# A minibinder against a DUF2218 domain

The target is a DUF2218 domain-containing protein from Actinomycetaceae, and the sequence used may be a single domain of it.

Target sequence: MESVATVTTSRAARYGKQLAAHMGRRISASWDGESGSLEFSDSCAVGLHASDEALTMSLKCPSDEIGHFESVIGRHLARFGAREALTVCWIRDDGSEGTTQGPFTPESKPAG

The site is mostly helical. One stretch of the target supplies Arg14, Lys17, Gln18, Ala21, His22, Arg25 and Arg26, and another supplies His76, Arg79, Phe80 and Arg83. Loops add Arg11, Pro106 and Pro110. The binder is a helical protein of 75 residues.

Starting binder: SEMFAKIDKAAKGLSKEELAFYEEHYDEIMYPLYNELTATMSDEEQDEFEASPEVQKLFLKEFRKYKKEYDKKHN

The predicted pose of the binder on its target:
């Protein structure tokens, strides 16, 4: 099963780099400046691609795990992109409803 | 990437208690601290920050502040 999120941002390459580096502490990850991947298991991986206007994340995963990995990836991205209030909406290729993560609000400063 | 490797290197200078906290709470620590540290930076400034040796010192300072506040709330 495949699921795709397209996140509108001018900082796509930065977020892709951050995701790959951050997740790469625990899993096999790569980033070449424009594209990359995160390999969660032999059967679960996400491809990353940055344009000037969006970060596209293409998740391939077993159907019974896909919601979990949508949440893992989407929460990590939305937290990196909190100052832009990024929302990550997934669209699955089988017509089933994808999940949504974010936005996360940066902590508010006191009256000022 | 090089920035997260530098931060992990700084973490080796933590006390035993601090290191245990860092390892248990890595995801909860990294996002608020990274976002706070880079909040006002342009893309160029952020690139220079991530490449600089100063990232270790700044992270360590902010980490200790974060842990102190966390301990006050949970102790």
């Amino acid at each position: 099963m495949e699921s795709v999120a397209t996140v509108t941002t001018s900082r796509a390459a930065r977020y892709g780099k951050q995701l790959a580096a951050h997740m790469g502490r625990r899993i096999s990850a790569s980033w070449d400046g424009e594209s990359g991947s995160l390999e969660f298991s032999d059967s679960c991986a996400v491809g990353l691609h940055a344009s000037d206007e969006a970060l596209t994340m293409s998740l391939k995963c077993p159907s019974d795990e896909i919601g979990h990995f949508e949440s893992v990836i989407g929460r990590h991205l939305a937290r990196f992109g909190a100052r832009e209030a990024l929302t990550v909406c997934w669209i699955r290729d089988d017509g089933s409803e994808g999940t949504t993560q974010g936005p996360f609000t940066p902590e508010s400063k006191p009256a000022g | 990437s090089e920035m997260f490797a530098k931060i992990d290197k700084a973490a080796k200078g933590l006390s035993k208690e601090e290191l245990a906290f860092y390892e248990e709470h890595y995801d909860e620590i990294m996002y608020p601290l990274y976002n706070e540290l880079t909040a006002t930076m342009s893309d160029e400034e952020q690139d220079e920050f991530e490449a600089s040796p100063e990232v270790q010192k700044l992270f360590l300072k902010e980490f200790r502040k974060y842990k102190k506040e966390y301990d006050k709330k949970h102790n």

All structures and outcomes here are computed, and none comes from a laboratory measurement. Every swap is made in the binder, and each design is built on and compared with the current lead, initially the starting sequence.

## The flanking helices and their surroundings

What does E23N do in the binder's second helix?

Prediction: It ranks worse. Glu23 only grazes the target's Arg25, and the new design cannot be placed on the target with confidence. Losing a negative charge near arginine may matter, but so faint a contact explains little.

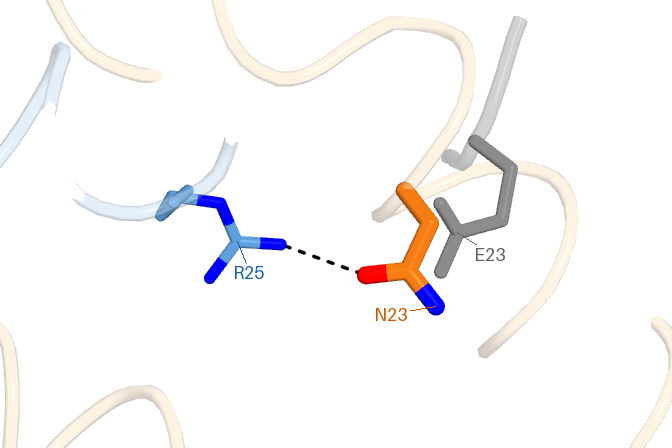
E23N beside the target's Arg25, with the old side chain gray, the new one orange and target residues blue. These views use one predicted model apiece and draw its polar contacts as dashes; the text goes by what most predictions agree on, which may be fewer bonds.

How does D43Q fare in the third helix?

Prediction: It comes out far behind. Asp43 forms salt bridges with the target's Arg11 and Arg14, and also meets Arg14 through packing and a backbone hydrogen bond. The variant has no dependable pose. Glutamine is longer and neutral, so it probably cannot replace that charge pairing.

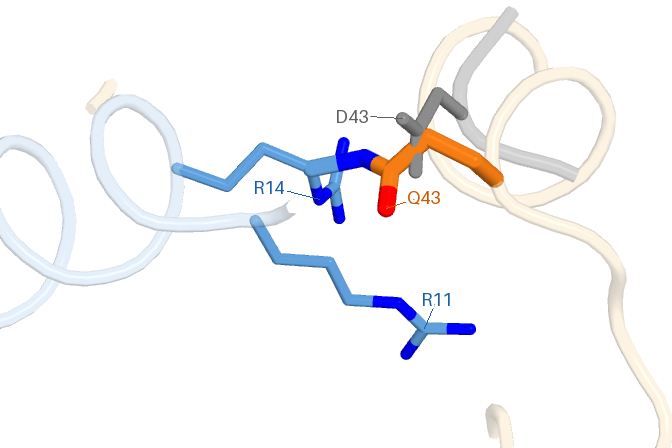
D43Q with the target's Arg11 and Arg14.

What follows from F4E, in the first helix?

Prediction: Predicted affinity decreases. Phe4 rests against the target's Ala21, His22 and Phe80, while the placement of Glu4 is uncertain. Even on a positively charged target, an acid seems a poor substitute for a ring covering a largely nonpolar patch.

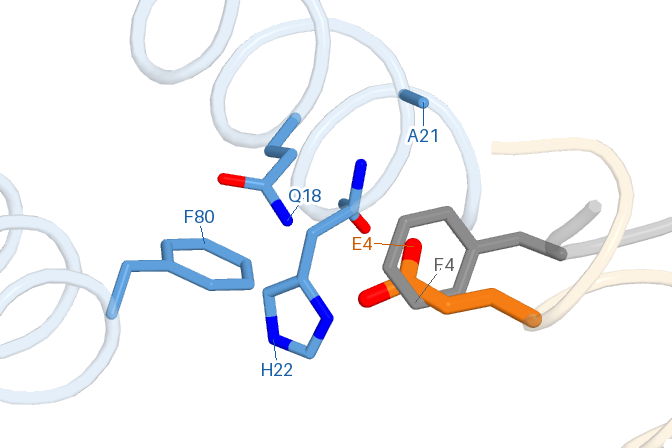
F4E among the target's Gln18, Ala21, His22 and Phe80.

And F4S + D8T + Y31I together?

Prediction: The design ranks worse. Besides the Phe4 ring, it removes Asp8, which pairs with the target's Arg25, and Tyr31, which lies against the target's His22, His76, Arg79 and Phe80 and hydrogen-bonds to His76. No clear pose emerges, and the blame cannot be divided.

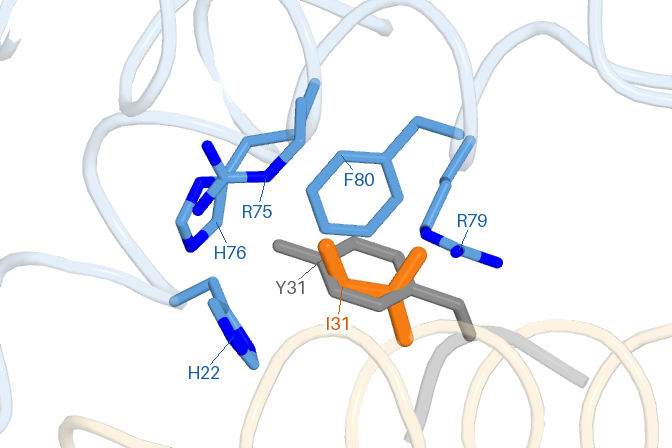
Y31I near the target's His22, Arg75, His76, Arg79 and Phe80.

What about D8E alone?

Prediction: It falls behind the current lead. Asp8 both packs against the target's Arg25 and forms a salt bridge with it. Glutamate keeps the charge but adds a carbon, and the pose becomes unreliable, suggesting that reach matters here too.

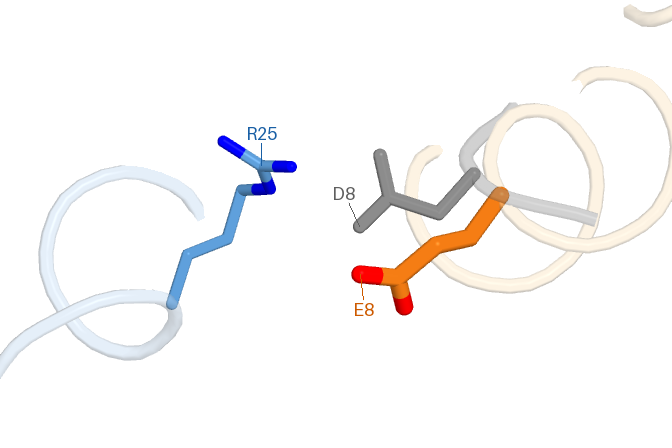
D8E and the target's Arg25, with the variant laid onto the earlier design's pose.

Where does Q46D leave the design?

Prediction: Far behind, with no trustworthy placement. Gln46 hydrogen-bonds to the target's Arg11 and leans on Arg14. Aspartate may be too short to do the same, or may crowd the binder's own Asp43, Asp47 and Glu50 with like charge.

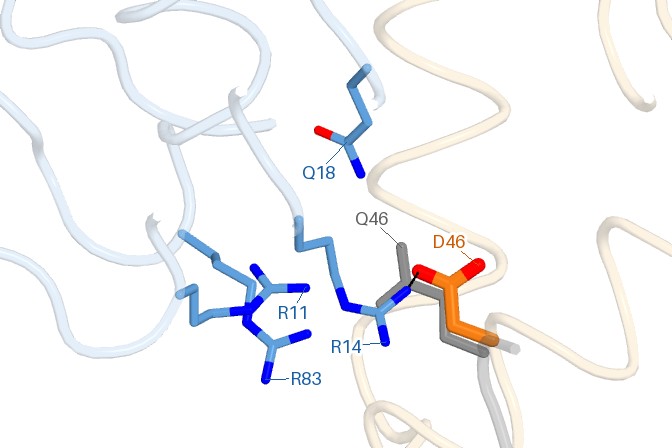
Q46D with the target's Arg11, Arg14, Gln18 and Arg83.

## The middle of the second helix

What is the effect of Y31L?

Prediction: Predicted affinity decreases sharply. Tyr31 sits amid the target's His22, His76, Arg79 and Phe80, and with leucine the model finds no convincing arrangement. Leucine is hydrophobic but lacks a flat face to lay against rings and arginine, which may be what this spot needs.

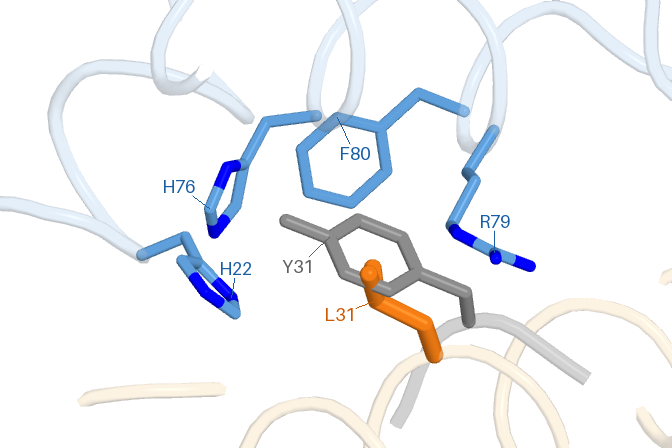
Y31L among the target's His22, His76, Arg79 and Phe80.

How does Y26I + D27E + E50R compare?

Prediction: It ranks far worse. In the current lead, Tyr26 packs against the target's His22 and Arg25, Asp27 engages its His22 and Arg26, and Glu50 pairs with its Arg14 and Lys17. The charge reversal at position 50 could be repulsive, but the pose is unresolved and no swap is isolated.

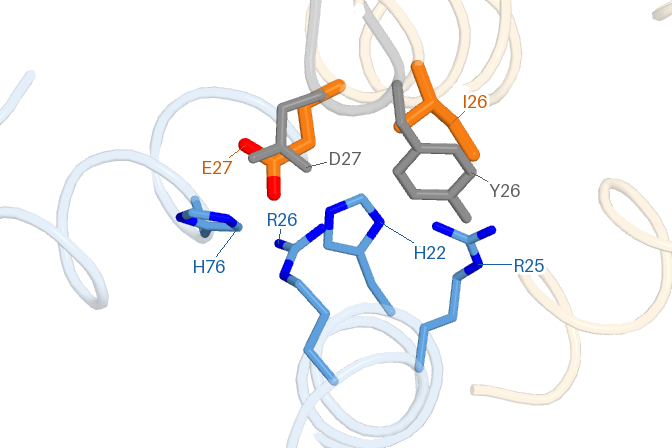
D27E and Y26I, laid onto the earlier design's pose, with the target's His22, Arg25, Arg26 and His76.

What happens with Y31R + A39G + E50D?

Prediction: The design drops far behind and has no settled pose. Arginine replaces the ring with a positive charge near the target's Arg79. Ala39 only brushes the target's Arg83, but glycine can loosen a helix, and a shorter acid at position 50 might miss its salt bridges. Any of these could contribute.

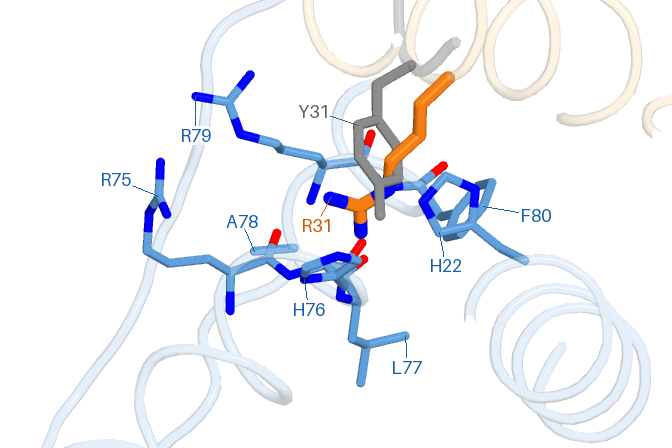
Y31R, laid onto the earlier design's pose, with the target's His22, Arg75, His76, Arg79 and Phe80 among the residues drawn.

And with D8G + D27W + D43E?

Prediction: This ranks much worse. The original aspartates form salt bridges with the target's Arg25, Arg26 and the Arg11–Arg14 pair, respectively. Two lose their charge and the third grows longer. With the complex left uncertain, their separate costs are unknown.

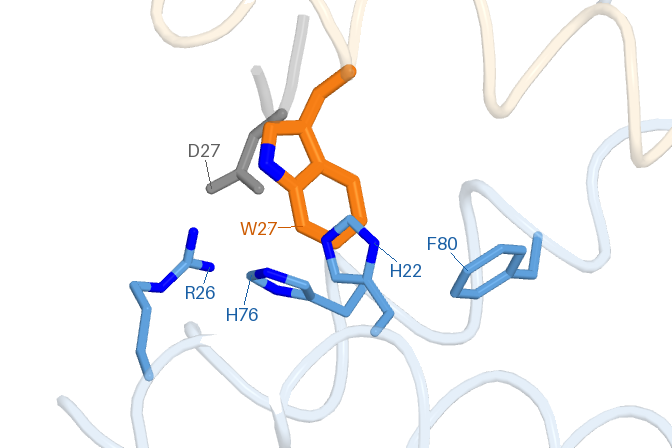
D27W, laid onto the earlier design's pose, with the target's His22, Arg26, His76 and Phe80.

Where does F4L + Y31R + E50F land?

Prediction: Far behind the current lead, without a reliable pose. Both rings that touch the target's Phe80 are gone, as is the acid facing its Arg14 and Lys17. Packing and charge pairing probably suffer together.

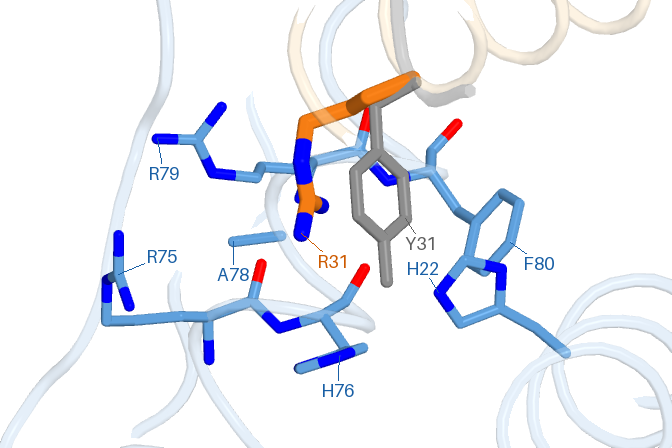
Y31R, laid onto the earlier design's pose, with the target's His22, Arg75, His76, Ala78, Arg79 and Phe80.

What does Y31Q do by itself?

Prediction: Predicted affinity decreases greatly. Glutamine could in principle hydrogen-bond to the target's His76 as Tyr31 does, yet no credible pose appears. A polar tip apparently cannot make up for the ring's broad packing.

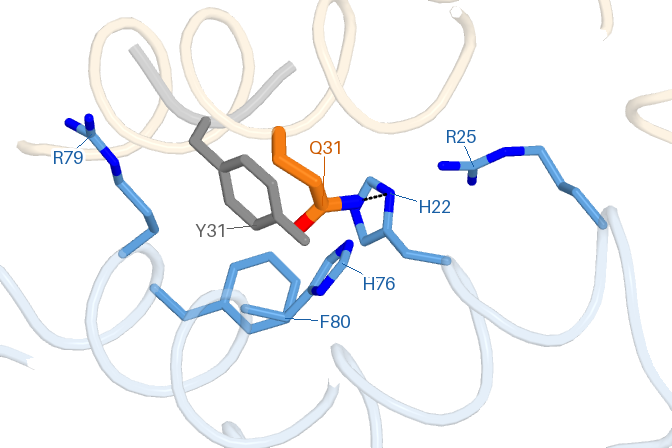
Y31Q with the target's His22, Arg25, His76, Arg79 and Phe80.

And Y31V?

Prediction: It ranks worse, though less severely than leucine or glutamine. Valine probably cannot span the target surface that Tyr31 covers, and its placement is doubtful. The contacts do not explain why the smaller residue costs less.

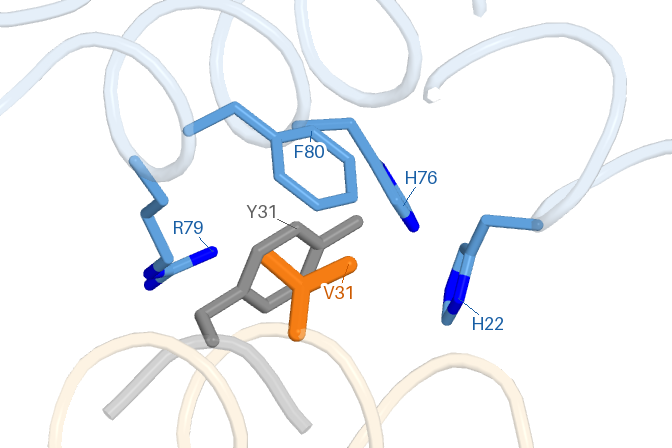
Y31V with the target's His22, His76, Arg79 and Phe80.

How does A11L + Y26F + Y31F fare?

Prediction: It comes out ahead and becomes the current lead. The binder's Phe26 still packs against the target's His22 and Arg25. Phe31 keeps the tyrosine's packing partners while giving up the hydrogen bond to the target's His76, which suggests that the ring matters more than the hydroxyl. Binder position 11 makes no lasting target contact before or after.

Elsewhere, binder Phe4 reaches target Arg25, binder Glu28 pairs with target Arg79, and binder Met30 meets target Phe80, while binder Tyr34 stops packing against target Gln18 and Phe80. No single swap can claim the gain.

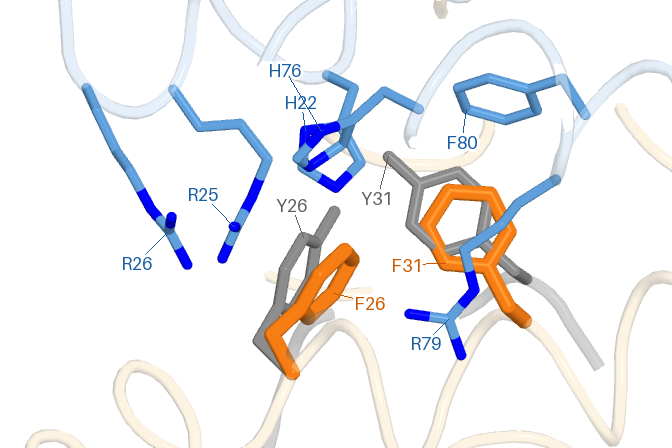
Y31F and Y26F with the target's His22, Arg25, Arg26, His76, Arg79 and Phe80.

## The third helix and the ends of the second

What does D43G do to the current lead?

Prediction: It ranks far worse, and the pose becomes uncertain. Asp43 again bridges the target's Arg11 and Arg14. Glycine leaves no side chain for either and may also destabilize the helix.

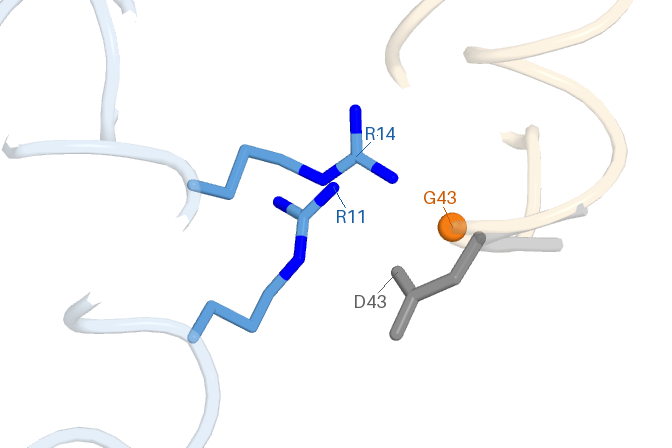
D43G, laid onto the earlier design's pose, with the target's Arg11 and Arg14.

What about E23N on this background?

Prediction: Predicted affinity increases, and the swap is carried forward. Here Glu23 forms salt bridges with the target's Arg25 and Arg26, whereas Asn23 makes a hydrogen bond to Arg25. The binder's Glu28 also loses its bridge to the target's Arg79. These changes do not explain the gain. Since the same swap ranks worse in the starting binder, its effect appears to depend on the surrounding sequence.

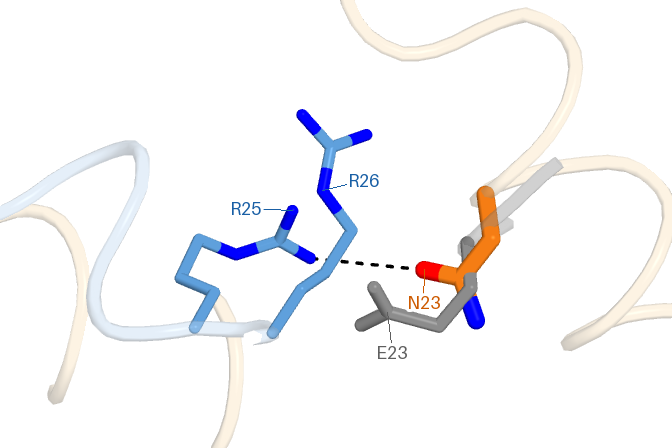
E23N with the target's Arg25 and Arg26.

How does E28V + N35V + K65R compare?

Prediction: It comes out far behind, with no dependable placement. Glu28 now only skims the target's Arg79, Asn35 hydrogen-bonds to that arginine's backbone, and Lys65, in the fourth helix, has no stable target contact. Valine side chains offer neither charge nor hydrogen bonds, a plausible cause, though no swap is tested alone.

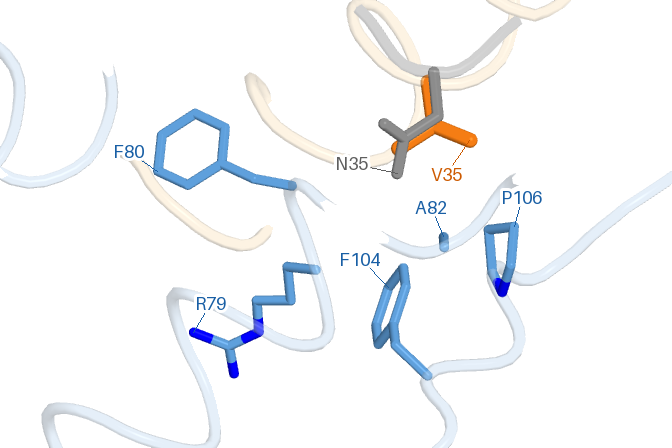
N35V with the target's Arg79, Phe80, Ala82, Phe104 and Pro106.

And D43Q on the current lead?

Prediction: It ranks far worse here too. The acid that pairs with the target's Arg11 and Arg14 is removed, and the pose is again unclear. Together with the glycine result, this points to a need for the carboxylate.

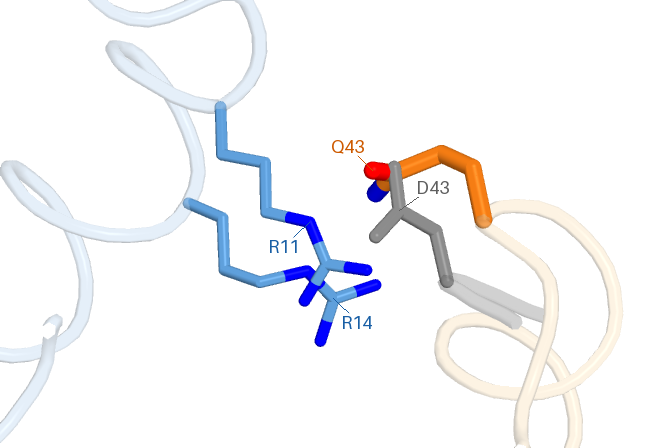
D43Q beside the target's Arg11 and Arg14.

What comes of T38D, late in the second helix?

Prediction: It comes out far ahead and becomes the current lead. Thr38 offers only a backbone hydrogen bond to the target's Arg83. Asp38 keeps that bond, packs against Arg83, and forms salt bridges with both Arg83 and the target's Arg11. Placing a short acid between these positive charges probably drives the gain.

The binder's Phe26, Glu28 and Met30 also gain contacts with the target's Arg26, Arg79 and His22, respectively. Binder Phe4 and Met30 leave target Phe80, and binder Asn23 loses its bond to target Arg25.

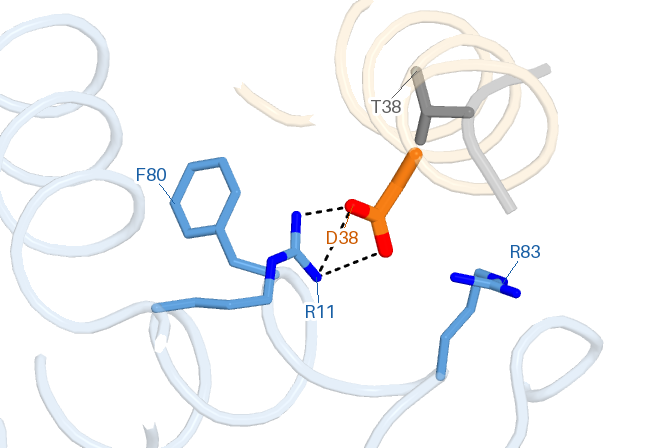
T38D with the target's Arg11, Phe80 and Arg83.

## The whole interface

The best design carries A11L + E23N + Y26F + Y31F + T38D. It ranks far better than the start, and its interface is predicted with confidence.

Final binder: SEMFAKIDKALKGLSKEELAFYNEHFDEIMFPLYNELDATMSDEEQDEFEASPEVQKLFLKEFRKYKKEYDKKHN

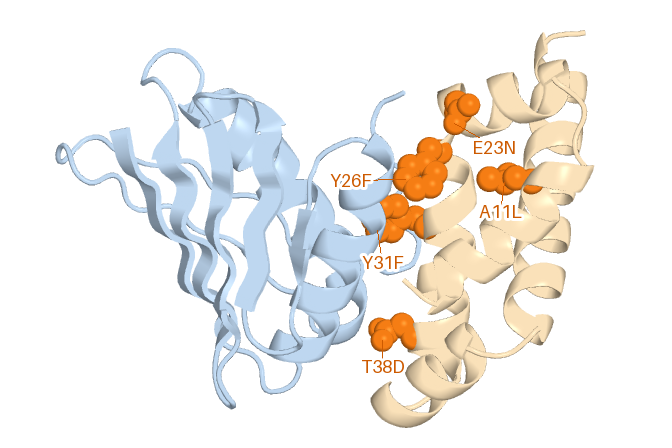
The final complex, with the target pale blue, the binder pale orange and side chains that differ from the start as orange spheres.

What does this target want from a binder? The predictions favor aromatic rings surrounded by well-placed acids. Binder position 31 needs a ring against the target's His76, Arg79 and Phe80, and the hydroxyl appears dispensable. The binder's Phe4, Phe26, Met30 and Tyr34 extend that packing over the target's Ala21, His22, Arg25 and Phe80.

Among the acids, the clearest support is for binder Asp38, facing target Arg11 and Arg83, and binder Asp43, beside target Arg11 and Arg14. Aspartate is also preferred to glutamate at binder position 8, opposite target Arg25. The binder's Asp27, Glu28, Asp47 and Glu50 add polar contacts, though none is tested alone.

The predictions argue against replacing the ring at position 31 with an aliphatic or polar side chain, neutralizing Asp43, or adding acids indiscriminately. Acids rank worse at binder positions 4 and 46, and the preference at position 23 depends on the rest of the binder.